# Designing a minibinder against FliT

The target is the flagellar protein FliT from Photobacterium.

Target sequence: MKELTILEKQIEALLALDEYPDDFPEQLEQLVAARHERVKMILADREKLSRETFEDVQQRTRDLKALLEQNKARIRQKLLTAKQGKKSVSVYKMYQK

Starting binder: MSKLEKLFKDFAKEVREFVRKLLEKGDPNSEEDEFKPQELLGYIRDIYRAVRTIAEDLRKLRS

Predicted complex (target, then binder):
């Protein structure tokens, strides 16, 4: 479960960045895929076969869904602002120089 | 189909297998509905769709 928490925190930290790196889509996809593989390992582990394990995985996955949905709208707005800002920033740079 | 889509489609089998093994191992009076596996599968589907949307939007910014 600690490895799952590390991946979930990494996803949270990536989404919280002020500026998204150029490879943000690949990083997000990689982290979510890594989390998915870790969940599969947990569900295949006989020593973790318990109701508590299932309910914990379910709640963590619900929380991740909610986090992504919240950031989906915010990221869409950043896209729209970035398109307008690219024009404005480019003009600003030329004008100020 | 993206790598992430394939991973999520395969996952439904893993979730159902886990619940089946749990019912076999645990209290024989337990029922599958008590675990609500469809809720977990729905969250996973929603995660895939959200990640796809986020990734598609941000790839447009690079062009």
């Amino acid at each position: 479960m600690k490895e799952l928490t590390i991946l979930e925190k990494q996803i949270e930290a990536l989404l919280a960045l002020d500026e998204y790196p150029d490879d943000f889509p690949e990083q997000l996809e990689q982290l979510v895929a890594a989390r998915h593989e870790r969940v599969k390992m947990i569900l295949a582990d006989r020593e973790k076969l318990s109701r508590e394990t299932f309910e914990d995985v379910q709640q963590r996955t619900r929380d991740l869904k909610a986090l992504l949905e919240q950031n989906k709208a915010r990221i869409r707005q950043k896209l729209l602002t970035a398109k307008q800002g690219k024009k404005s920033v480019s003009v600003y740079k030329m004008y100020q120089k | 189909m993206s790598k992430l889509e394939k991973l999520f489609k395969d996952f439904a089998k893993e979730v159902r297998e886990f619940v089946r093994k749990l019912l076999e191992k645990g209290d024989p009076n337990s029922e599958e509905d008590e675990f609500k596996p469809q809720e977990l599968l729905g969250y996973i589907r929603d995660i895939y769709r959200a990640v796809r949307t986020i990734a598609e939007d941000l790839r447009k910014l690079r062009s």

All structures and outcomes here are computed predictions, untested by experiment.

## Along the two binder helices

Problem 1. The starting binder is the first template, the design to beat. This step puts glutamine in place of Glu14 and serine in place of Leu22 in its first helix, and tyrosine in place of Asp46 and leucine in place of Ile47 in its second. Glu14 touches the target's Lys40, Leu22 its Leu49 to Arg51, and Asp46 and Ile47 its Lys65. Is the predicted effect beneficial, detrimental, or neutral?

Solution. Strongly detrimental, by prediction, so the template stays. No reliable binding arrangement emerges, leaving no contacts to separate the edits.

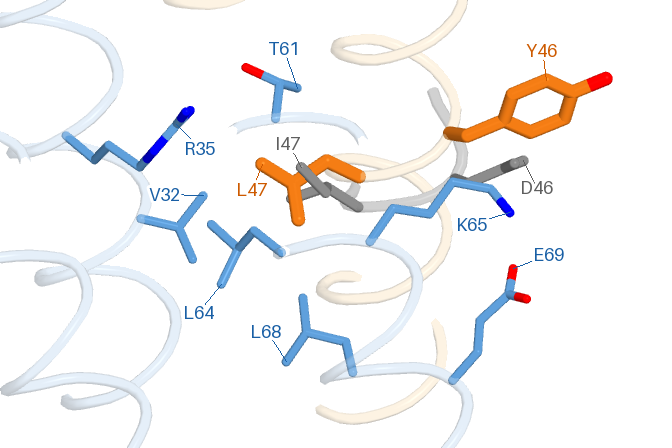
Leucine in place of Ile47 and tyrosine in place of Asp46 near target Lys65 and Leu68, with old side chains gray, new ones orange and target residues blue. In every panel, a dashed line is a polar contact in that particular model; the text goes by what most predictions agree on, which may be fewer bonds.

Problem 2. The binder takes leucine in place of Val19, aspartate in place of Glu39, valine in place of Ile54 and asparagine in place of Ala55. Val19 meets target Phe54, and Glu39 grazes target Gln58. Late in the second helix, Ile54 touches target Leu28, Lys72 and Ile75, and Ala55 target Pro25 and Glu29. Which way does predicted affinity shift?

Solution. Downward; affinity is expected to drop. Asn55 hydrogen-bonds to the backbone of target Pro25, but Leu19 loses steady contact and Val54 trades target Leu28 for Phe24. Poorer packing may outweigh the new bond.

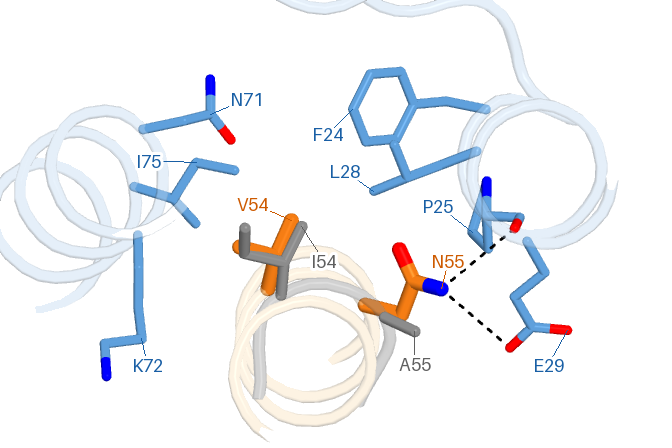
Valine in place of Ile54 and asparagine in place of Ala55, near target Phe24, Pro25 and Ile75.

Problem 3. The edits are threonine in place of Val15, isoleucine in place of Lys25, leucine in place of Phe35 and valine in place of Arg59. Val15 and Phe35 touch target Phe54, Lys25 touches target Leu49, and Arg59 forms salt bridges with target Glu26 and Glu29. Is the effect on predicted affinity positive, negative, or null?

Solution. Roughly null in the prediction, and the template stays. Leu35 retains packing against target Arg51 and Phe54, while the other new residues disengage. Their former contacts may be dispensable, or offset by new ones, such as binder Lys60 against target Leu79.

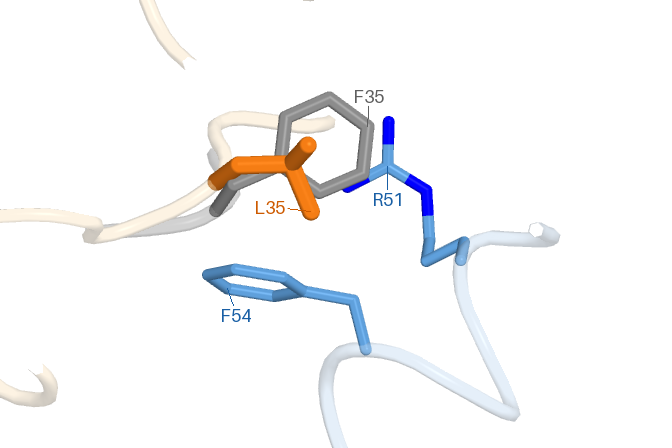
Leucine in place of Phe35, beside target Arg51 and Phe54.

Problem 4. The first helix takes arginine in place of Leu4, leucine in place of Val15 and leucine in place of Phe18; the second takes phenylalanine in place of Leu40. Leu4 has no stable partner, while the others surround target Phe54. Is modelled binding tighter, looser, or the same?

Solution. Looser, as modelled. Arg4 pairs with target Glu29 and Phe40 reaches target Leu43, but Leu18 touches only target Ala44. Losing the aromatic ring's packing on target Leu43, Leu49, Thr53 and Phe54 is a plausible cost.

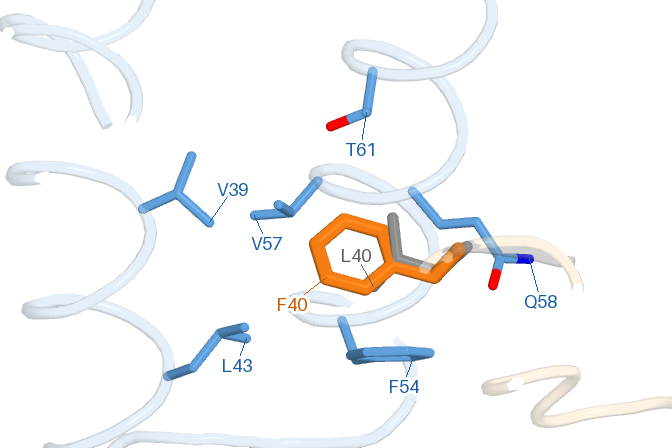
Phenylalanine in place of Leu40, near target Leu43, Phe54 and Val57.

## Around the target's Leu68 and Leu49

Problem 5. Midway along the binder's second helix, Ile47 rests on target Thr61, Leu64, Lys65 and Leu68. Explain what threonine in place of Ile47 does to predicted binding.

Solution. It leaves predicted binding about unchanged and is not kept. Thr47 still touches both target leucines, suggesting that a smaller branched side chain suffices.

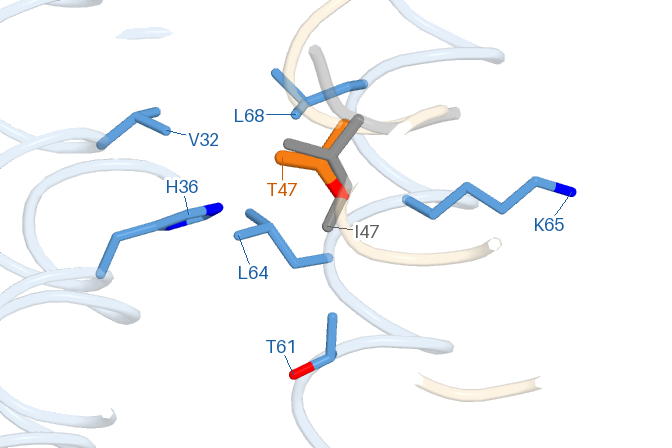
Threonine in place of Ile47, near target Leu64 and Leu68.

Problem 6. The binder takes leucine in place of Phe18, methionine in place of Leu40, leucine in place of Ile44 and glutamate in place of Ala50. Phe18 and Leu40 share target Phe54, Ile44 touches target Thr61, and Ala50 grazes target Leu68, Glu69 and Lys72. Label the predicted effect beneficial, detrimental, or neutral.

Solution. The prediction is strongly detrimental. Leu18 retains only target Leu43, and Glu50 pairs with target Lys72 but lies near target Glu69. Lost packing and repulsion between negative charges may both contribute.

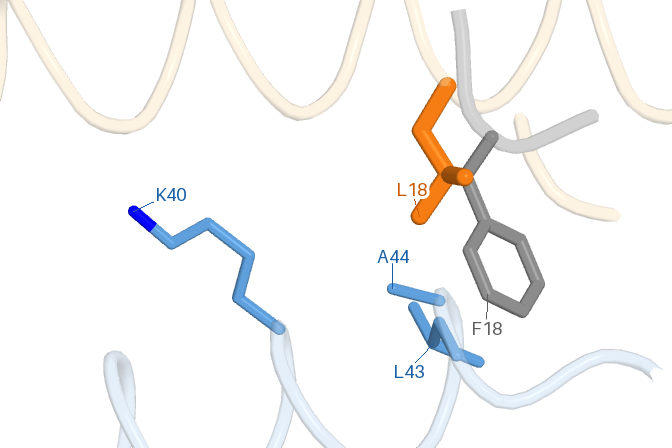
Leucine in place of Phe18 near target Lys40, Leu43 and Ala44, with the old binder overlaid on the new pose.

Problem 7. Late in the binder's first helix, Leu22 covers target Leu49, Ser50 and Arg51. Predict the direction in which lysine in place of Leu22 shifts affinity.

Solution. Downward; computed affinity drops. Lys22 finds no lasting partner, and binder Phe18 loses target Leu43 and Thr53. This isolated edit suggests that a nonpolar side chain holds the helix against the target's loop.

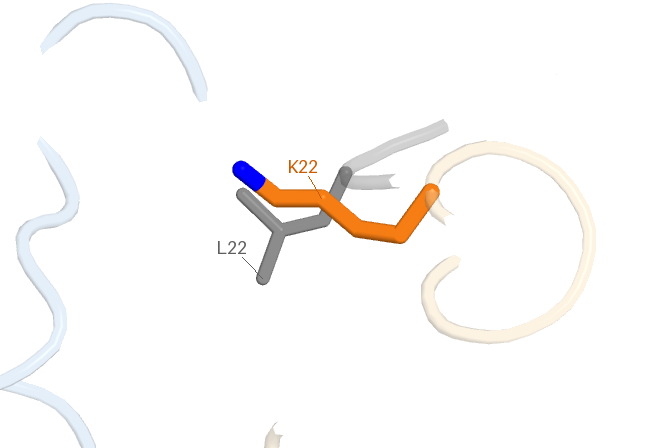
Lysine in place of Leu22, with the old binder overlaid on the new pose.

## Around the target's His36 and Phe54

Problem 8. The edits are valine in place of Leu7, leucine in place of Phe11, glutamate in place of Asp27 and isoleucine in place of Ala50. In the first helix, Leu7 touches target His36, and Phe11 target His36, Val39, Lys40 and Leu43. Loop residue Asp27 has no steady partner, and Ala50 makes only glancing contact. Is the predicted effect on affinity positive, negative, or null?

Solution. Positive, by prediction, and this becomes the template. Val7 meets target Ala33 and Glu37, Leu11 keeps all its partners but Leu43, and Ile50 settles against target Leu68, Glu69 and Lys72. Fuller packing at binder position 50 or less bulk in the first helix could explain the gain.

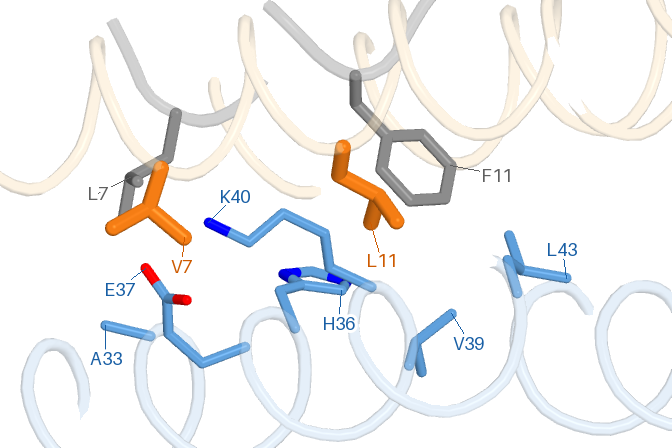
Leucine in place of Phe11 and valine in place of Leu7, near target Ala33, His36 and Lys40.

Problem 9. The binder takes tyrosine in place of Leu11, arginine in place of Glu14, phenylalanine in place of Ile50 and glutamate in place of Arg59. Leu11 and Ile50 sit as just described, Glu14 touches target Lys40, Leu43 and Ala44, and Arg59 pairs with target Glu26 and Glu29. Give a verdict on modelled binding: tighter, looser, or the same?

Solution. Much looser, as modelled. Tyr11 hydrogen-bonds to the target's backbone, but Arg14 sits near the like-charged target Lys40, Glu59 loses the salt bridges, and Phe50 retains only target Lys72. The charge reversals probably contribute.

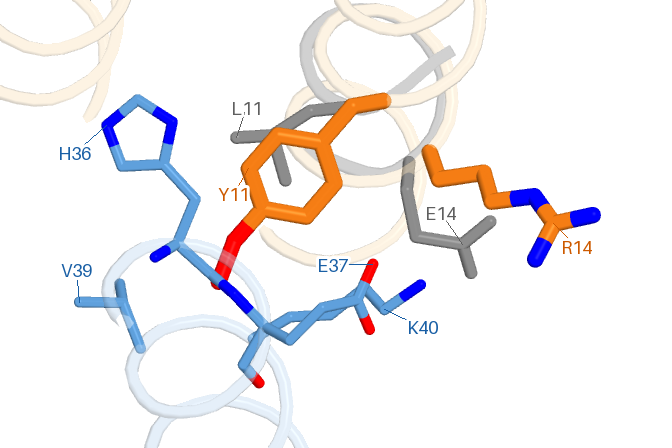
Tyrosine in place of Leu11 and arginine in place of Glu14 near target His36 and Lys40, with the old binder overlaid on the new pose.

Problem 10. Early in the binder's second helix, Pro37 brushes target Phe54. Explain what alanine in place of Pro37 does to predicted binding.

Solution. Predicted binding is essentially unchanged, and the template stays. Ala37 makes similarly faint contact, so this position seems peripheral.

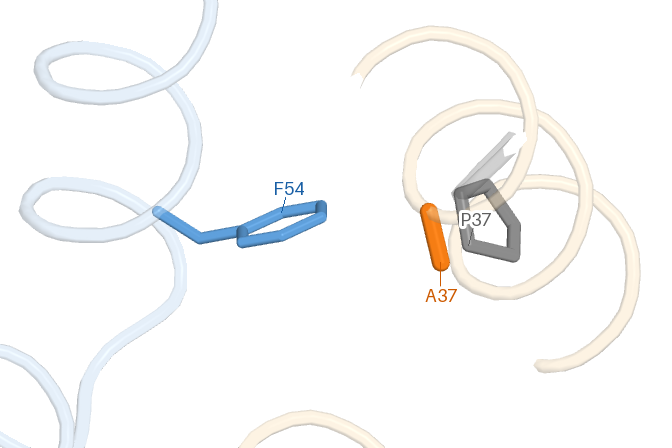
Alanine in place of Pro37, beside target Phe54.

Problem 11. This step puts tyrosine in place of Phe8, glutamine in place of Lys25, arginine in place of Glu31 and isoleucine in place of Leu40. Phe8 touches target Val32 and His36, Lys25 hydrogen-bonds to the backbone of target Leu49, and Glu31 lacks steady contact. Leu40 meets target Phe54, Val57, Gln58 and Thr61. Is the predicted effect beneficial, detrimental, or neutral?

Solution. Detrimental in the prediction. Tyr8, Gln25 and Arg31 have no lasting hold on the target, and Ile40 misses target Val57. Several small losses may add up.

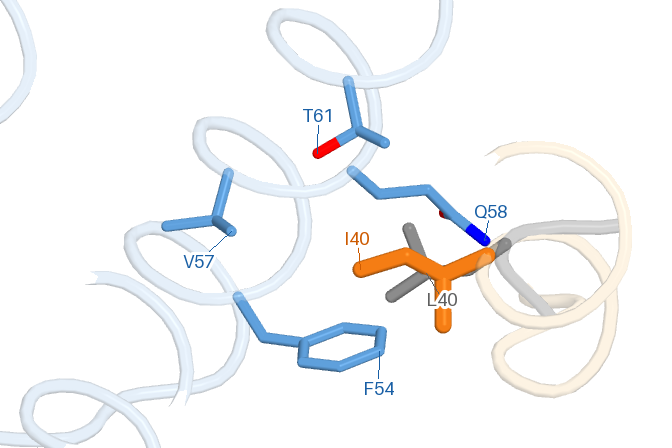
Isoleucine in place of Leu40, near target Phe54, Val57, Gln58 and Thr61.

## Around the target's Ile75 and Thr61

Problem 12. The binder takes leucine in place of Phe18, valine in place of Ile54, threonine in place of Ala55 and phenylalanine in place of Arg62. Phe18 spans the target's patch from Leu43 to Phe54, Ile54 touches its Ile75, Ala55 its Pro25 and Glu29, and Arg62 its Asp22 and Glu26. Which way does predicted affinity move?

Solution. Downward; affinity is predicted to fall. Thr55 gains a hydrogen bond to target Glu29, but Leu18 loses target Thr53, Val54 only skims target Ile75, and Phe62 forfeits arginine's hydrogen bond and salt bridge. Any of these losses could matter.

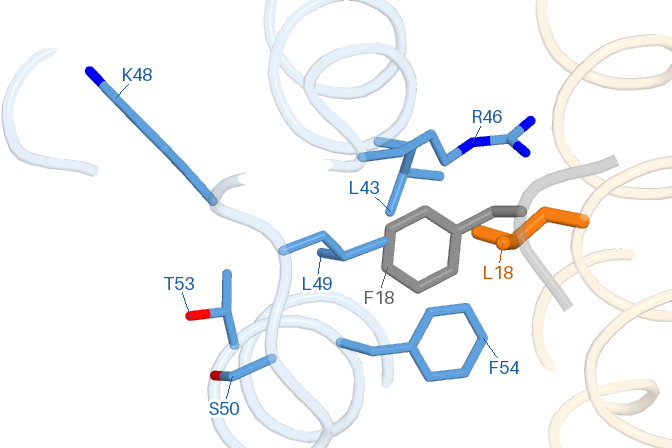
Leucine in place of Phe18, near target Leu43, Leu49 and Phe54.

Problem 13. Binder Ile54 rests against target Ile75. Is the effect of lysine in place of Ile54 on predicted affinity positive, negative, or null?

Solution. Negative, as computed. Lys54 still reaches target Ile75 and also touches target Lys72. A positive charge probably suits a hydrophobic spot beside another lysine poorly.

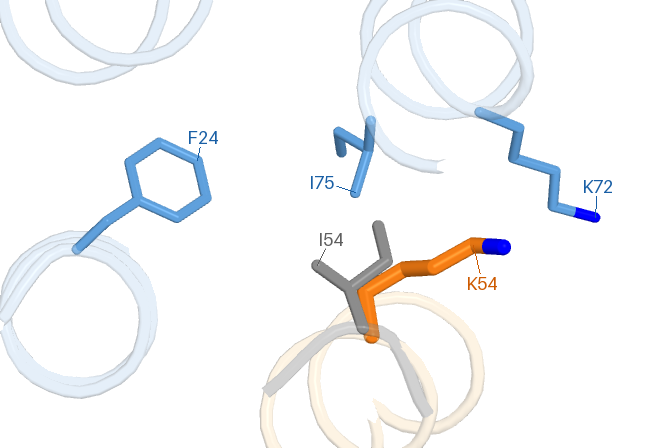
Lysine in place of Ile54, near target Phe24, Lys72 and Ile75.

Problem 14. Midway along the template's second helix, Ile44 just grazes target Thr61. Give a verdict on leucine in place of Ile44: tighter, looser, or the same predicted binding?

Solution. Tighter, by prediction, and the edit joins the template. Leu44 lies against target His36 and Thr61, so its different branching may fit better between the target's helices. The same edit appears in step 6, where its companions may mask a benefit.

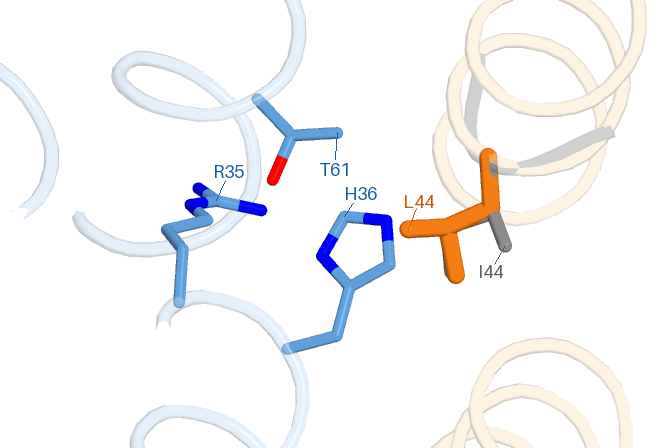
Leucine in place of Ile44, near target Arg35, His36 and Thr61.

## Around the target's Lys40 and Glu29

Problem 15. The binder takes serine in place of Met1, valine in place of Glu14, methionine in place of Lys36 and aspartate in place of Glu56. Met1 and Glu56 lack steady partners, Glu14 touches target Lys40, Leu43 and Ala44, and Lys36, in the second helix, skims target Phe54 and Gln58. Explain what these edits do to predicted binding.

Solution. They enhance predicted binding, giving a new template. Ser1 makes a backbone hydrogen bond to target Glu29, Val14 meets target Lys40 and Leu43, and Met36 covers target Arg51 and Phe54; Asp56 stays unengaged. Added nonpolar packing may help, as may a new salt bridge from binder Asp33 to target Arg51.

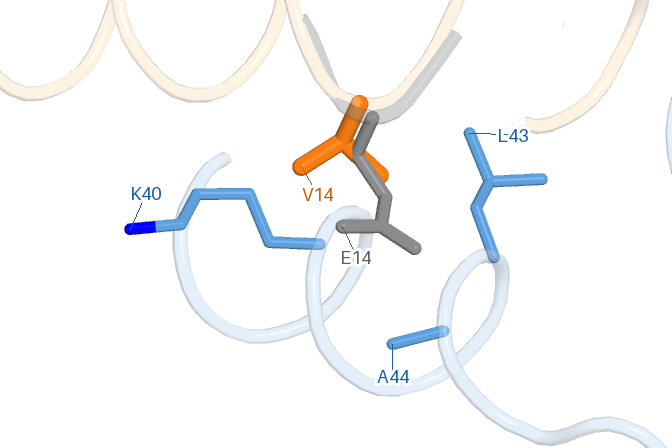
Valine in place of Glu14, near target Lys40, Leu43 and Ala44.

Problem 16. The edits are phenylalanine in place of Leu11, glutamine in place of Leu22, serine in place of Met36 and glycine in place of Ala55. The old residues' target partners include His36, Leu49, Phe54 and Pro25, respectively. Choose a predicted label: beneficial, detrimental, or neutral.

Solution. Severely detrimental, as predicted here. Phe11 trades target His36 for Leu43, while Gln22, Ser36 and Gly55 scarcely reach the target. Lost packing is a likely cause, and glycine may also destabilize the helix.

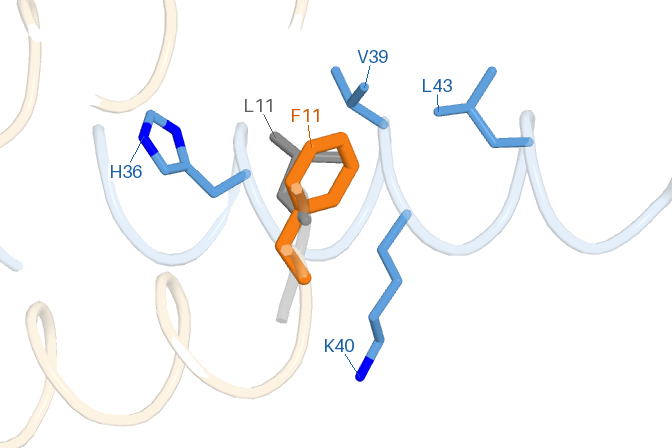
Phenylalanine in place of Leu11, near target His36, Val39, Lys40 and Leu43.

Problem 17. The binder takes phenylalanine in place of Leu11, lysine in place of Pro37, threonine in place of Asp57 and valine in place of Arg59. Leu11 touches target His36, Val39 and Lys40, Pro37 grazes target Phe54, Asp57 grazes target Leu79, and Arg59 pairs with target Glu26 and Glu29. Is the predicted effect on affinity positive, negative, or null?

Solution. Strongly negative in the prediction. Phe11 and Lys37 keep the same partners, Thr57 rests on target Leu79, and Val59 loses the salt bridges. Since step 3 tolerates Val59, these contacts do not fully explain the drop.

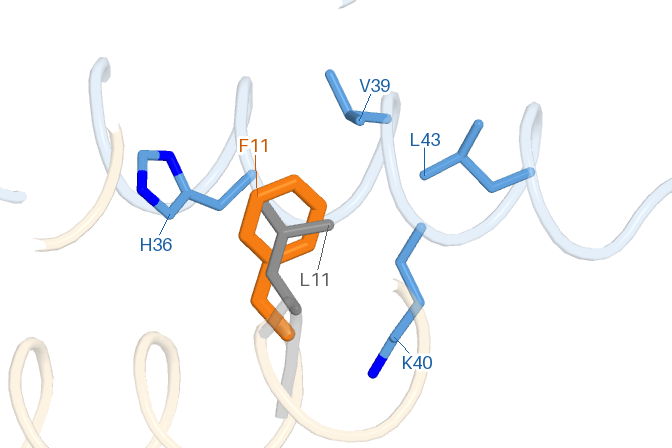
Phenylalanine in place of Leu11, beside target His36, Val39 and Lys40.

Problem 18. The binder's second helix takes phenylalanine in place of Leu40, lysine in place of Leu44, valine in place of Ile54 and tyrosine in place of Arg59. Both leucines touch target Thr61, Ile54 meets target Ile75, and Arg59 holds its salt bridges. Predict the direction in which affinity shifts.

Solution. Sharply downward, by prediction. No dependable complex emerges, so the cause is uncertain, though a charge at the packed position 44 is one suspect.

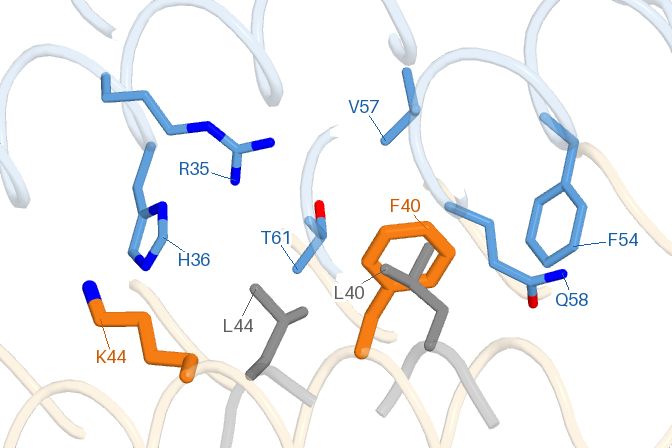
Phenylalanine in place of Leu40 and lysine in place of Leu44 near target His36, Phe54 and Thr61, with the variant overlaid on the template's pose.

## The whole interface

The best design carries the edits of steps 8, 14 and 15. Its interface is modelled with confidence, and it is predicted to bind far better than the start.

Final binder: SSKLEKVFKDLAKVVREFVRKLLEKGEPNSEEDEFMPQELLGYLRDIYRIVRTIADDLRKLRS

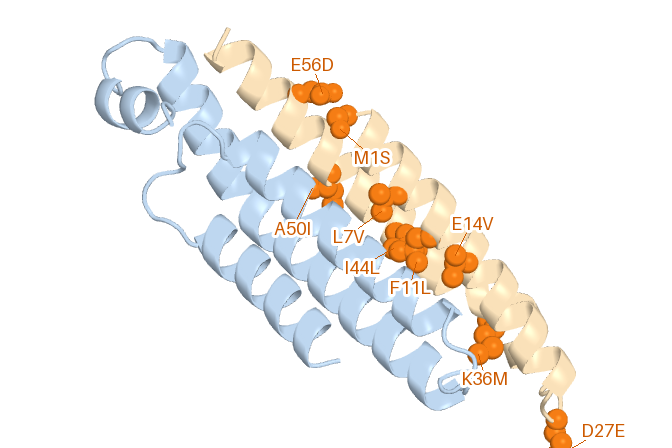
The final complex, with the target pale blue, the binder pale orange and side chains that differ from the start as orange spheres.

The predictions favor a nonpolar face across both binder helices. Isolated edits support leucine over lysine at position 22, against target Leu49; leucine over isoleucine at 44, against target Thr61; and isoleucine over lysine at 54, against target Ile75. Grouped edits suggest, less firmly, keeping binder Phe18, Met36 and Leu40 around target Phe54, modest aliphatic side chains at 7, 11, 14 and 50, and alanine at 55. Binder position 37 tolerates alanine, and 47 tolerates threonine.

Around this face, the favored design matches charges: binder Asp10, Asp33 and Asp46 pair with target Lys40, Arg51 and Lys65, and binder Arg59 and Arg62 face the target's acidic patch around Glu26. The predictions lean against charging the nonpolar anchors, shrinking binder Phe18, or placing like charges beside target Lys40 and Glu69.